Reshaping a minibinder against a MinD/ParA family protein

The starting design is an 88-residue helical minibinder that rests its third and fourth helices against a MinD/ParA family ATP-binding protein from Micromonospora.

The target sequence: MVALSSADGGVGRSTLTAALGGVLALASPAPIVAMDATGRAWGGLGHRVARGNSASTWDAAAAEERLADPLVAEGLMQQGPTGLRVLVGESKMTAQRRPTTWPETFGVIGHLRSVYAMALLDLPAADNTPTWRALGWSTVPVLVTRATVDALQHTMRLLAHLRAAGLDQVAESAVVVVMTTTHSTAREVRAVEHLARKAATHLVRVPFDPVLARPDPLDPRSLSKATRTALTEVASIVVEHCPADPGPSHEGAPVA

The starting binder: MTKEEHLEENRKAMKKYVKDPSHIEKAISDLEEDLKEIPAENKIRIMFRFIRRALEGSGLNPKERKELKLEIYWVFFQFFGDLFADQR

The binder's fourth helix lies across a largely helical surface formed by target residues 23 to 29 and 221 to 240, with the third helix alongside. All structures and binding outcomes here are computational estimates, and none has been measured. Each round alters the best design so far, called the template, and is compared with it.

The first swap is K16E, in the binder's first helix, where the lysine sits near the like-charged K225 of the target. Computed binding goes down, and the variant has no reliable pose. An opposite charge might be expected to help, so the contacts leave this result unexplained. K16 stays.

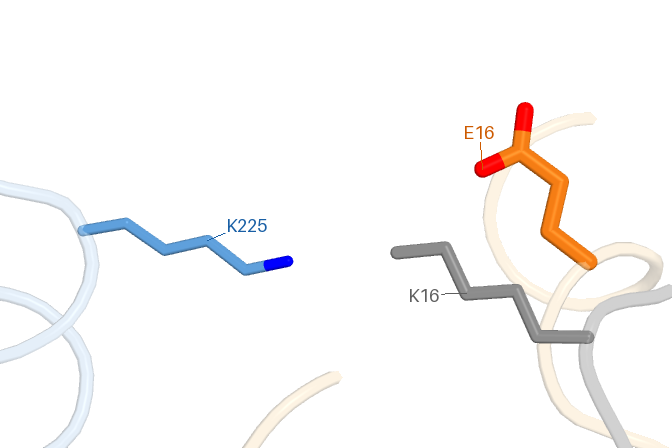
K16E overlaid on the earlier pose near target K225, with the old side chain gray, the new one orange and target residues blue. The close-ups each come from a single predicted structure, whose polar contacts are dashed; the description keeps to bonds found in a majority of the models.

Next comes L70Y, on the fourth helix. The leucine packs against target T229, T232 and E233. The modelled interface deteriorates, with no dependable placement for the binder. A rigid aromatic ring may fit poorly where the smaller leucine nestles against the target helix.

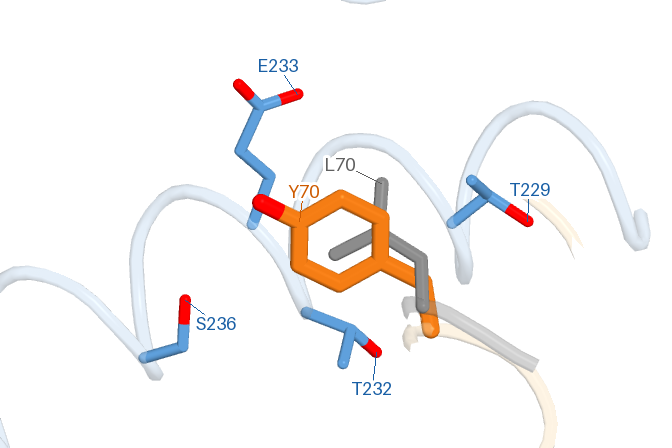
L70Y beside target T229, T232, E233 and S236.

A40K changes a binder loop alanine that touches target P29. Computed binding goes down, and the pose becomes uncertain. A long, charged side chain may be awkward so close to the proline. The starting design remains the template.

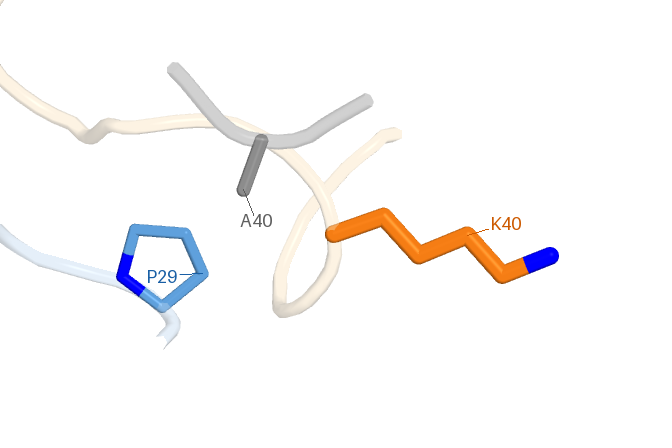
A40K next to target P29.

I44Y replaces a third-helix isoleucine that rests on target A27 and V239. The modelled interface improves, and this variant becomes the template. The tyrosine keeps V239, reaches A244 and hydrogen bonds to the backbone of A27, so it probably helps by combining nonpolar contact with a polar anchor.

The whole pose shifts too. Binder K43 gains a backbone hydrogen bond to target D245, and binder Y73 and F84 settle against target E240 and P29, respectively. Binder A40 leaves P29, and binder R52 loses its salt bridge with E240.

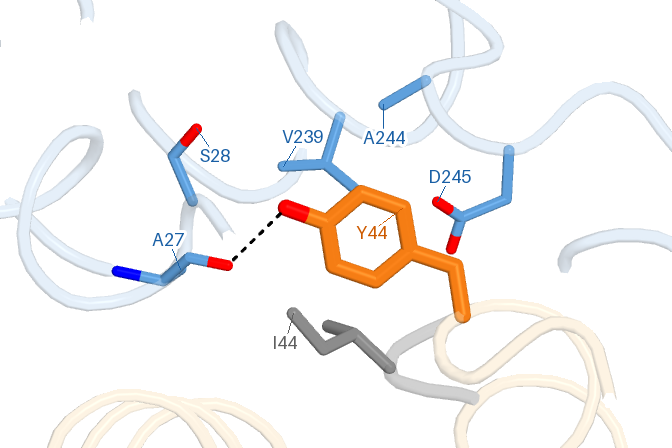
I44Y among target A27, S28, V239, A244 and D245.

L70D returns to the leucine lying on target T229, T232 and E233. Computed binding goes down sharply, leaving no trustworthy pose. Aspartate offers little nonpolar surface and would bring a negative charge close to E233, both plausible costs.

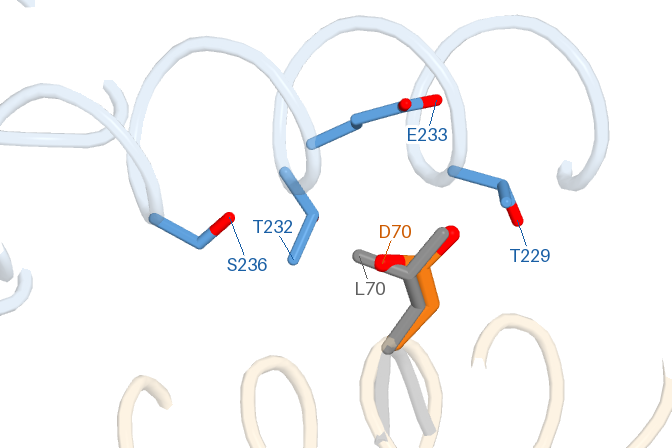
L70D overlaid on the earlier pose, with target T229, T232, E233 and S236.

R88E reverses the charge of the binder's C-terminal residue, which now only grazes target S28, P29, T82 and R85. The modelled interface deteriorates. The glutamate finds no lasting partner, binder G81 loses its backbone hydrogen bond with target L26, and binder F84 comes off P29. The swap seems to loosen this end of the binder, so R88 is kept.

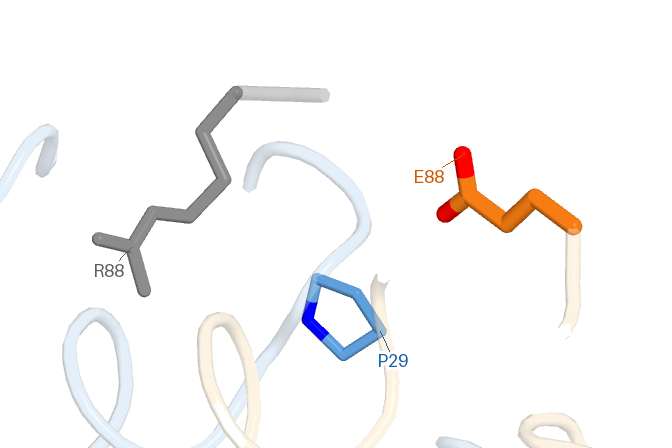
R88E near target P29, with the old binder overlaid on the new pose.

With L70M, the leucine against target T229, T232 and E233 gives way to another nonpolar residue. Computed binding goes down. Methionine touches the same residues, but its surroundings rearrange: binder Y73 and F77 pick up target T232 and S236, while the K43 hydrogen bond, Y73's packing on E240 and F84's contact with P29 disappear. Taken with tyrosine and aspartate, this suggests that leucine's compact, branched shape matters as well as its greasiness.

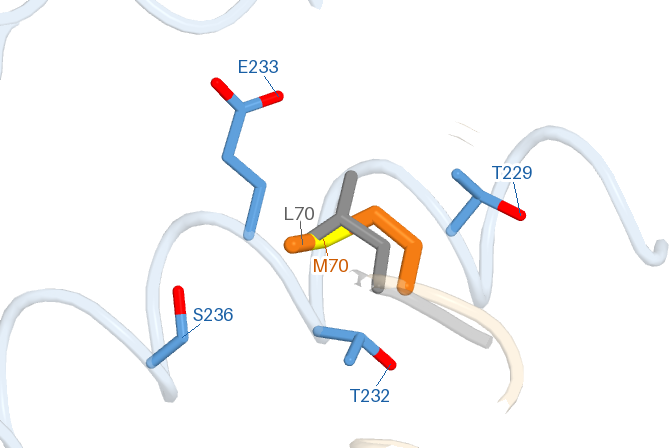
L70M against target T229, T232, E233 and S236.

A40E revisits the loop alanine, which has had no stable target contact since the pose shifted. The modelled interface improves, and E40 joins the template. The glutamate makes no steady contact either, and binder K43 loses its hydrogen bond to target D245, so the contacts do not account for the gain. Lysine was tried here in a different pose, which prevents a clean comparison of the charges.

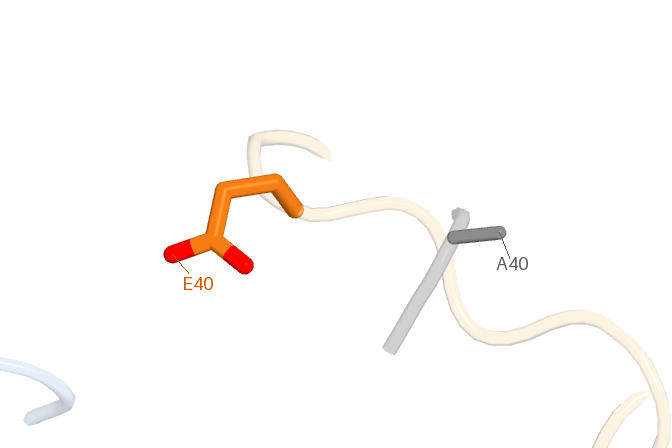
A40E, with the old binder overlaid on the new pose and no target residue close enough to draw.

Y73G removes a fourth-helix side chain that lies on target S236 and E240 and hydrogen bonds to E240. The modelled interface deteriorates badly, and the binder has no convincing pose. Glycine gives up both ring and hydroxyl, and may also weaken the helix.

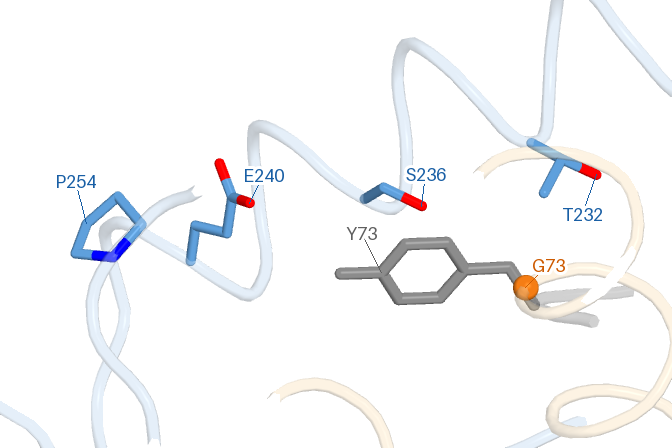
Y73G facing target T232, S236, E240 and P254.

The next round combines Y44E, L70G and W74Y. Binder Y44 bonds to the backbone of target A27 and touches V239, L70 sits on T229, T232 and E233, and W74 packs against L26, R221 and R228. Computed binding goes down steeply, with no reliable arrangement of the chains. Each swap removes nonpolar surface from the interface, but their separate effects cannot be told apart. None is kept.

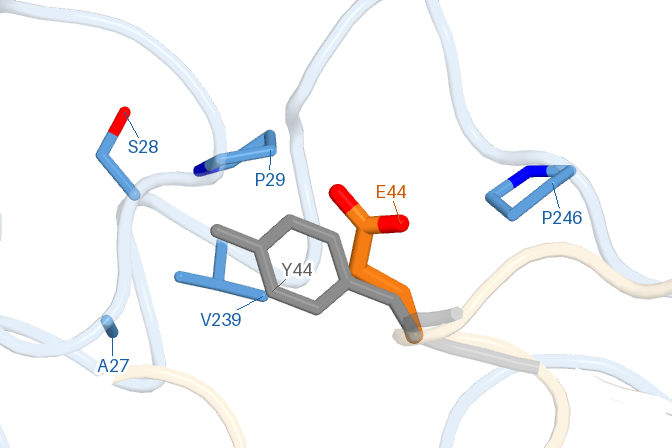
Y44E overlaid on the earlier pose, with target A27, S28, P29, V239 and P246.

Y73K puts lysine in place of the tyrosine that covers target S236 and bonds to E240. Again the modelled interface deteriorates greatly, and the pose is uncertain. Lysine could in principle pair with E240 and is comfortable in helices, so this result and the glycine one together point to the tyrosine's broad ring and hydroxyl as the likely requirement.

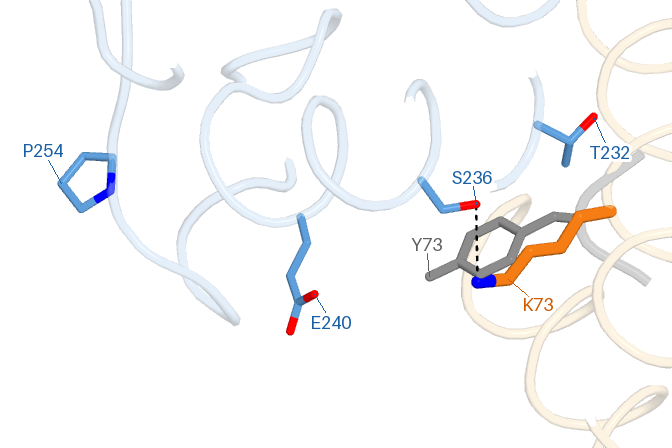
Y73K facing target T232, S236, E240 and P254.

F77V shrinks a fourth-helix phenylalanine surrounded by target V23, A27, T232, A235 and V239. Computed binding goes down by a wide margin, and no dependable pose emerges. Valine is probably too short to fill this mostly nonpolar pocket, and it is a poorer helix former.

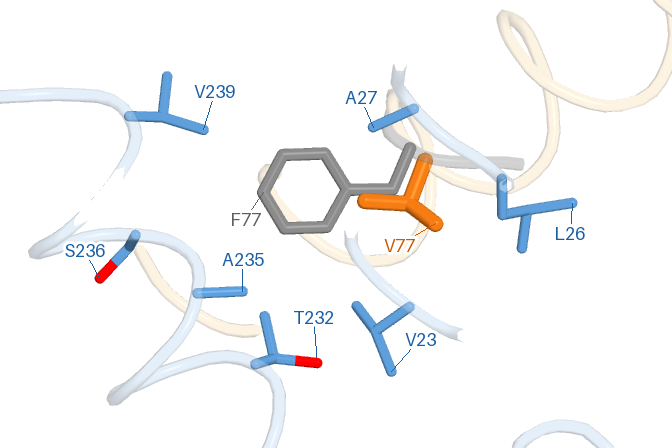
F77V overlaid on the earlier pose, among target V23, A27, T232, A235 and V239.

I72L, F84W and R88K arrive together. In the template, binder I72 and R88 have no consistent target contact, while F84 lies on target A27, S28 and P29. The modelled interface improves, and all three swaps are carried forward. L72 remains without a partner, W84 covers the same patch with a larger ring, and K88 hydrogen bonds to the backbone of target A25. Binder E71 loses its salt bridge with target K225. A better anchored C-terminal end is a reasonable explanation, though no individual swap can be credited.

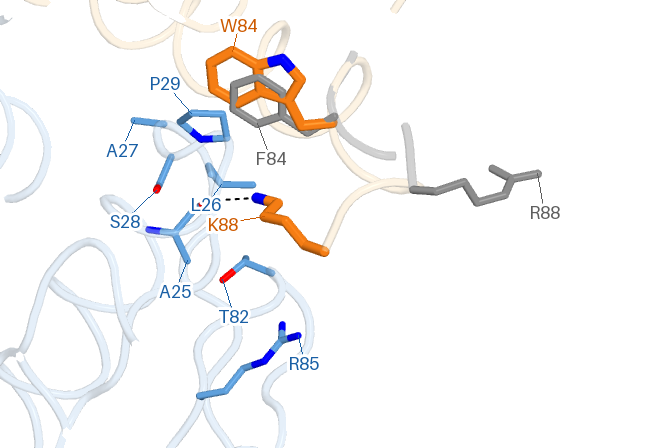
R88K and F84W near target A25, A27, S28 and P29, with the old binder overlaid on the new pose.

F77Y adds a hydroxyl to the ring seated among target V23, A27, T232, A235 and V239. The modelled interface deteriorates severely, and the binder cannot be placed with confidence. The hydroxyl may crowd the pocket or be buried without a partner. Alongside valine, this implies a site that is selective about both size and polarity.

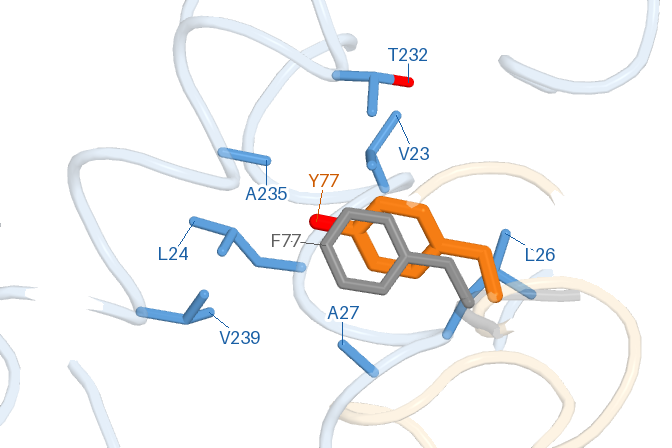
F77Y overlaid on the earlier pose, among target V23, L24, A27, A235 and V239.

E67Q neutralizes a fourth-helix glutamate with no regular target contact. Computed binding goes down. Glutamine makes no lasting contact either, and the interface offers no clear explanation. E67 stays.

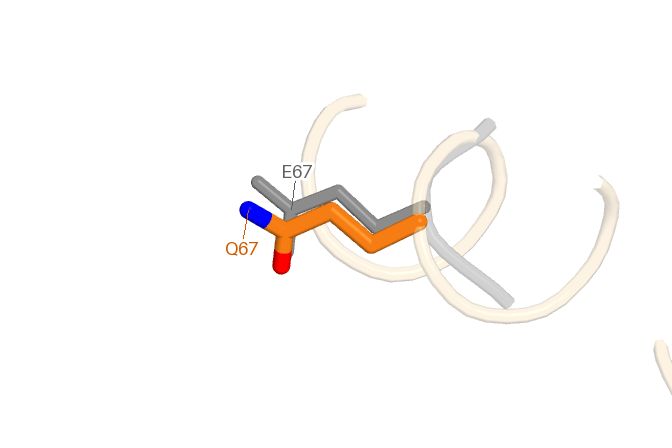
E67Q, with no target residue close enough to draw.

P62K replaces a proline early in the fourth helix, also without a steady target partner. The modelled interface deteriorates. The lysine engages nothing consistently, and although the salt bridge from binder E71 to target K225 returns, binder W84 loses A27 and K88 loses its bond to A25. The proline may help set the helix's position, with effects felt at its far end.

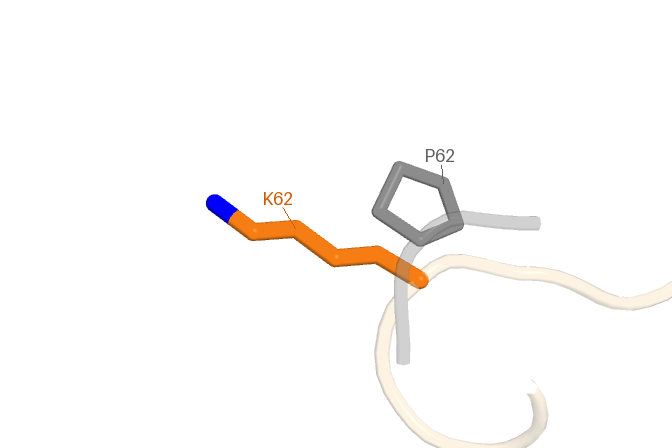
P62K, with no target residue close enough to draw.

F48I changes a third-helix phenylalanine that touches target V239 and E240 as well as G252, A253 and P254 in the target's tail. Computed binding goes down. Isoleucine keeps V239 and E240 but loses the tail, probably for lack of reach. Binder Y44 gains target P246 and F77 gains a backbone hydrogen bond with A27, but F80 and W84 come off A27, and W84 also leaves S28. F48 is retained.

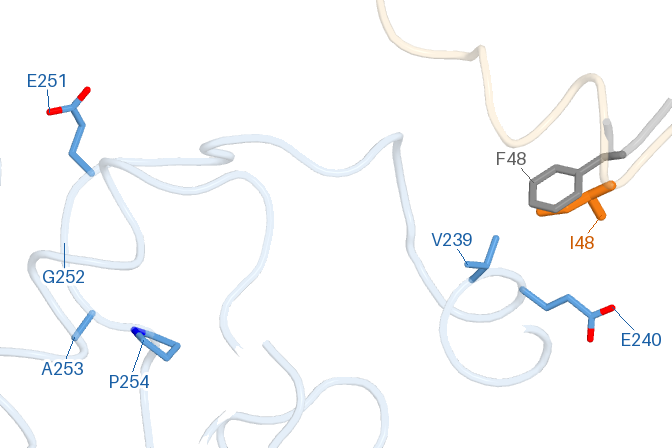
F48I beside target V239, E240, G252, A253 and P254.

The best design overall carries A40E, I44Y, I72L, F84W and R88K. Its predicted binding is far better than the starting design's, and its interface is modelled with confidence.

The final binder: MTKEEHLEENRKAMKKYVKDPSHIEKAISDLEEDLKEIPEENKYRIMFRFIRRALEGSGLNPKERKELKLELYWVFFQFFGDLWADQK

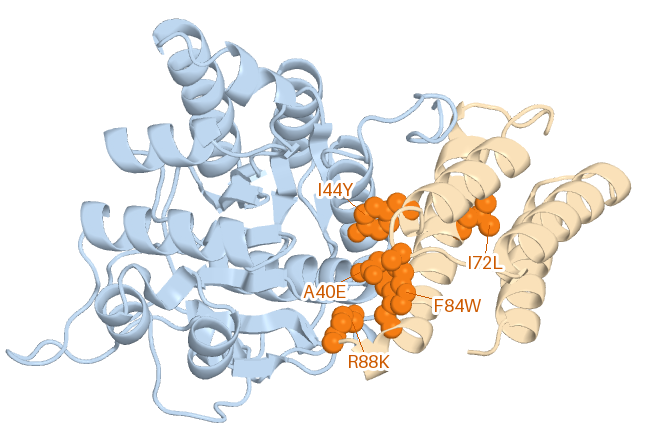
The final complex, with the target pale blue, the binder pale orange and side chains that differ from the start shown as orange spheres.

For this target, the predictions favor a closely fitted core on the binder's fourth helix: phenylalanine at 77 in the pocket around target V23, A27 and V239, tyrosine at 73 against S236 and E240, and leucine at 70 on T229, T232 and E233. Binder W74 extends this surface, though it was never changed alone. On the third helix, they favor tyrosine at 44 to reach the backbone of target A27 and phenylalanine at 48 to reach the target's tail.

Around that core, the best model has binder W84 and K88 holding the target's A25 to P29 stretch, with salt bridges from binder R49, K66 and K69 to target E251, E233 and E240, respectively. The predictions also prefer K16, E40, P62 and E67 in the binder to the alternatives tried, for less evident reasons. They argue against shrinking the core aromatics, adding a hydroxyl at 77, giving up leucine's shape at 70, placing an acid at 88, or introducing a charge merely because an opposite one lies nearby.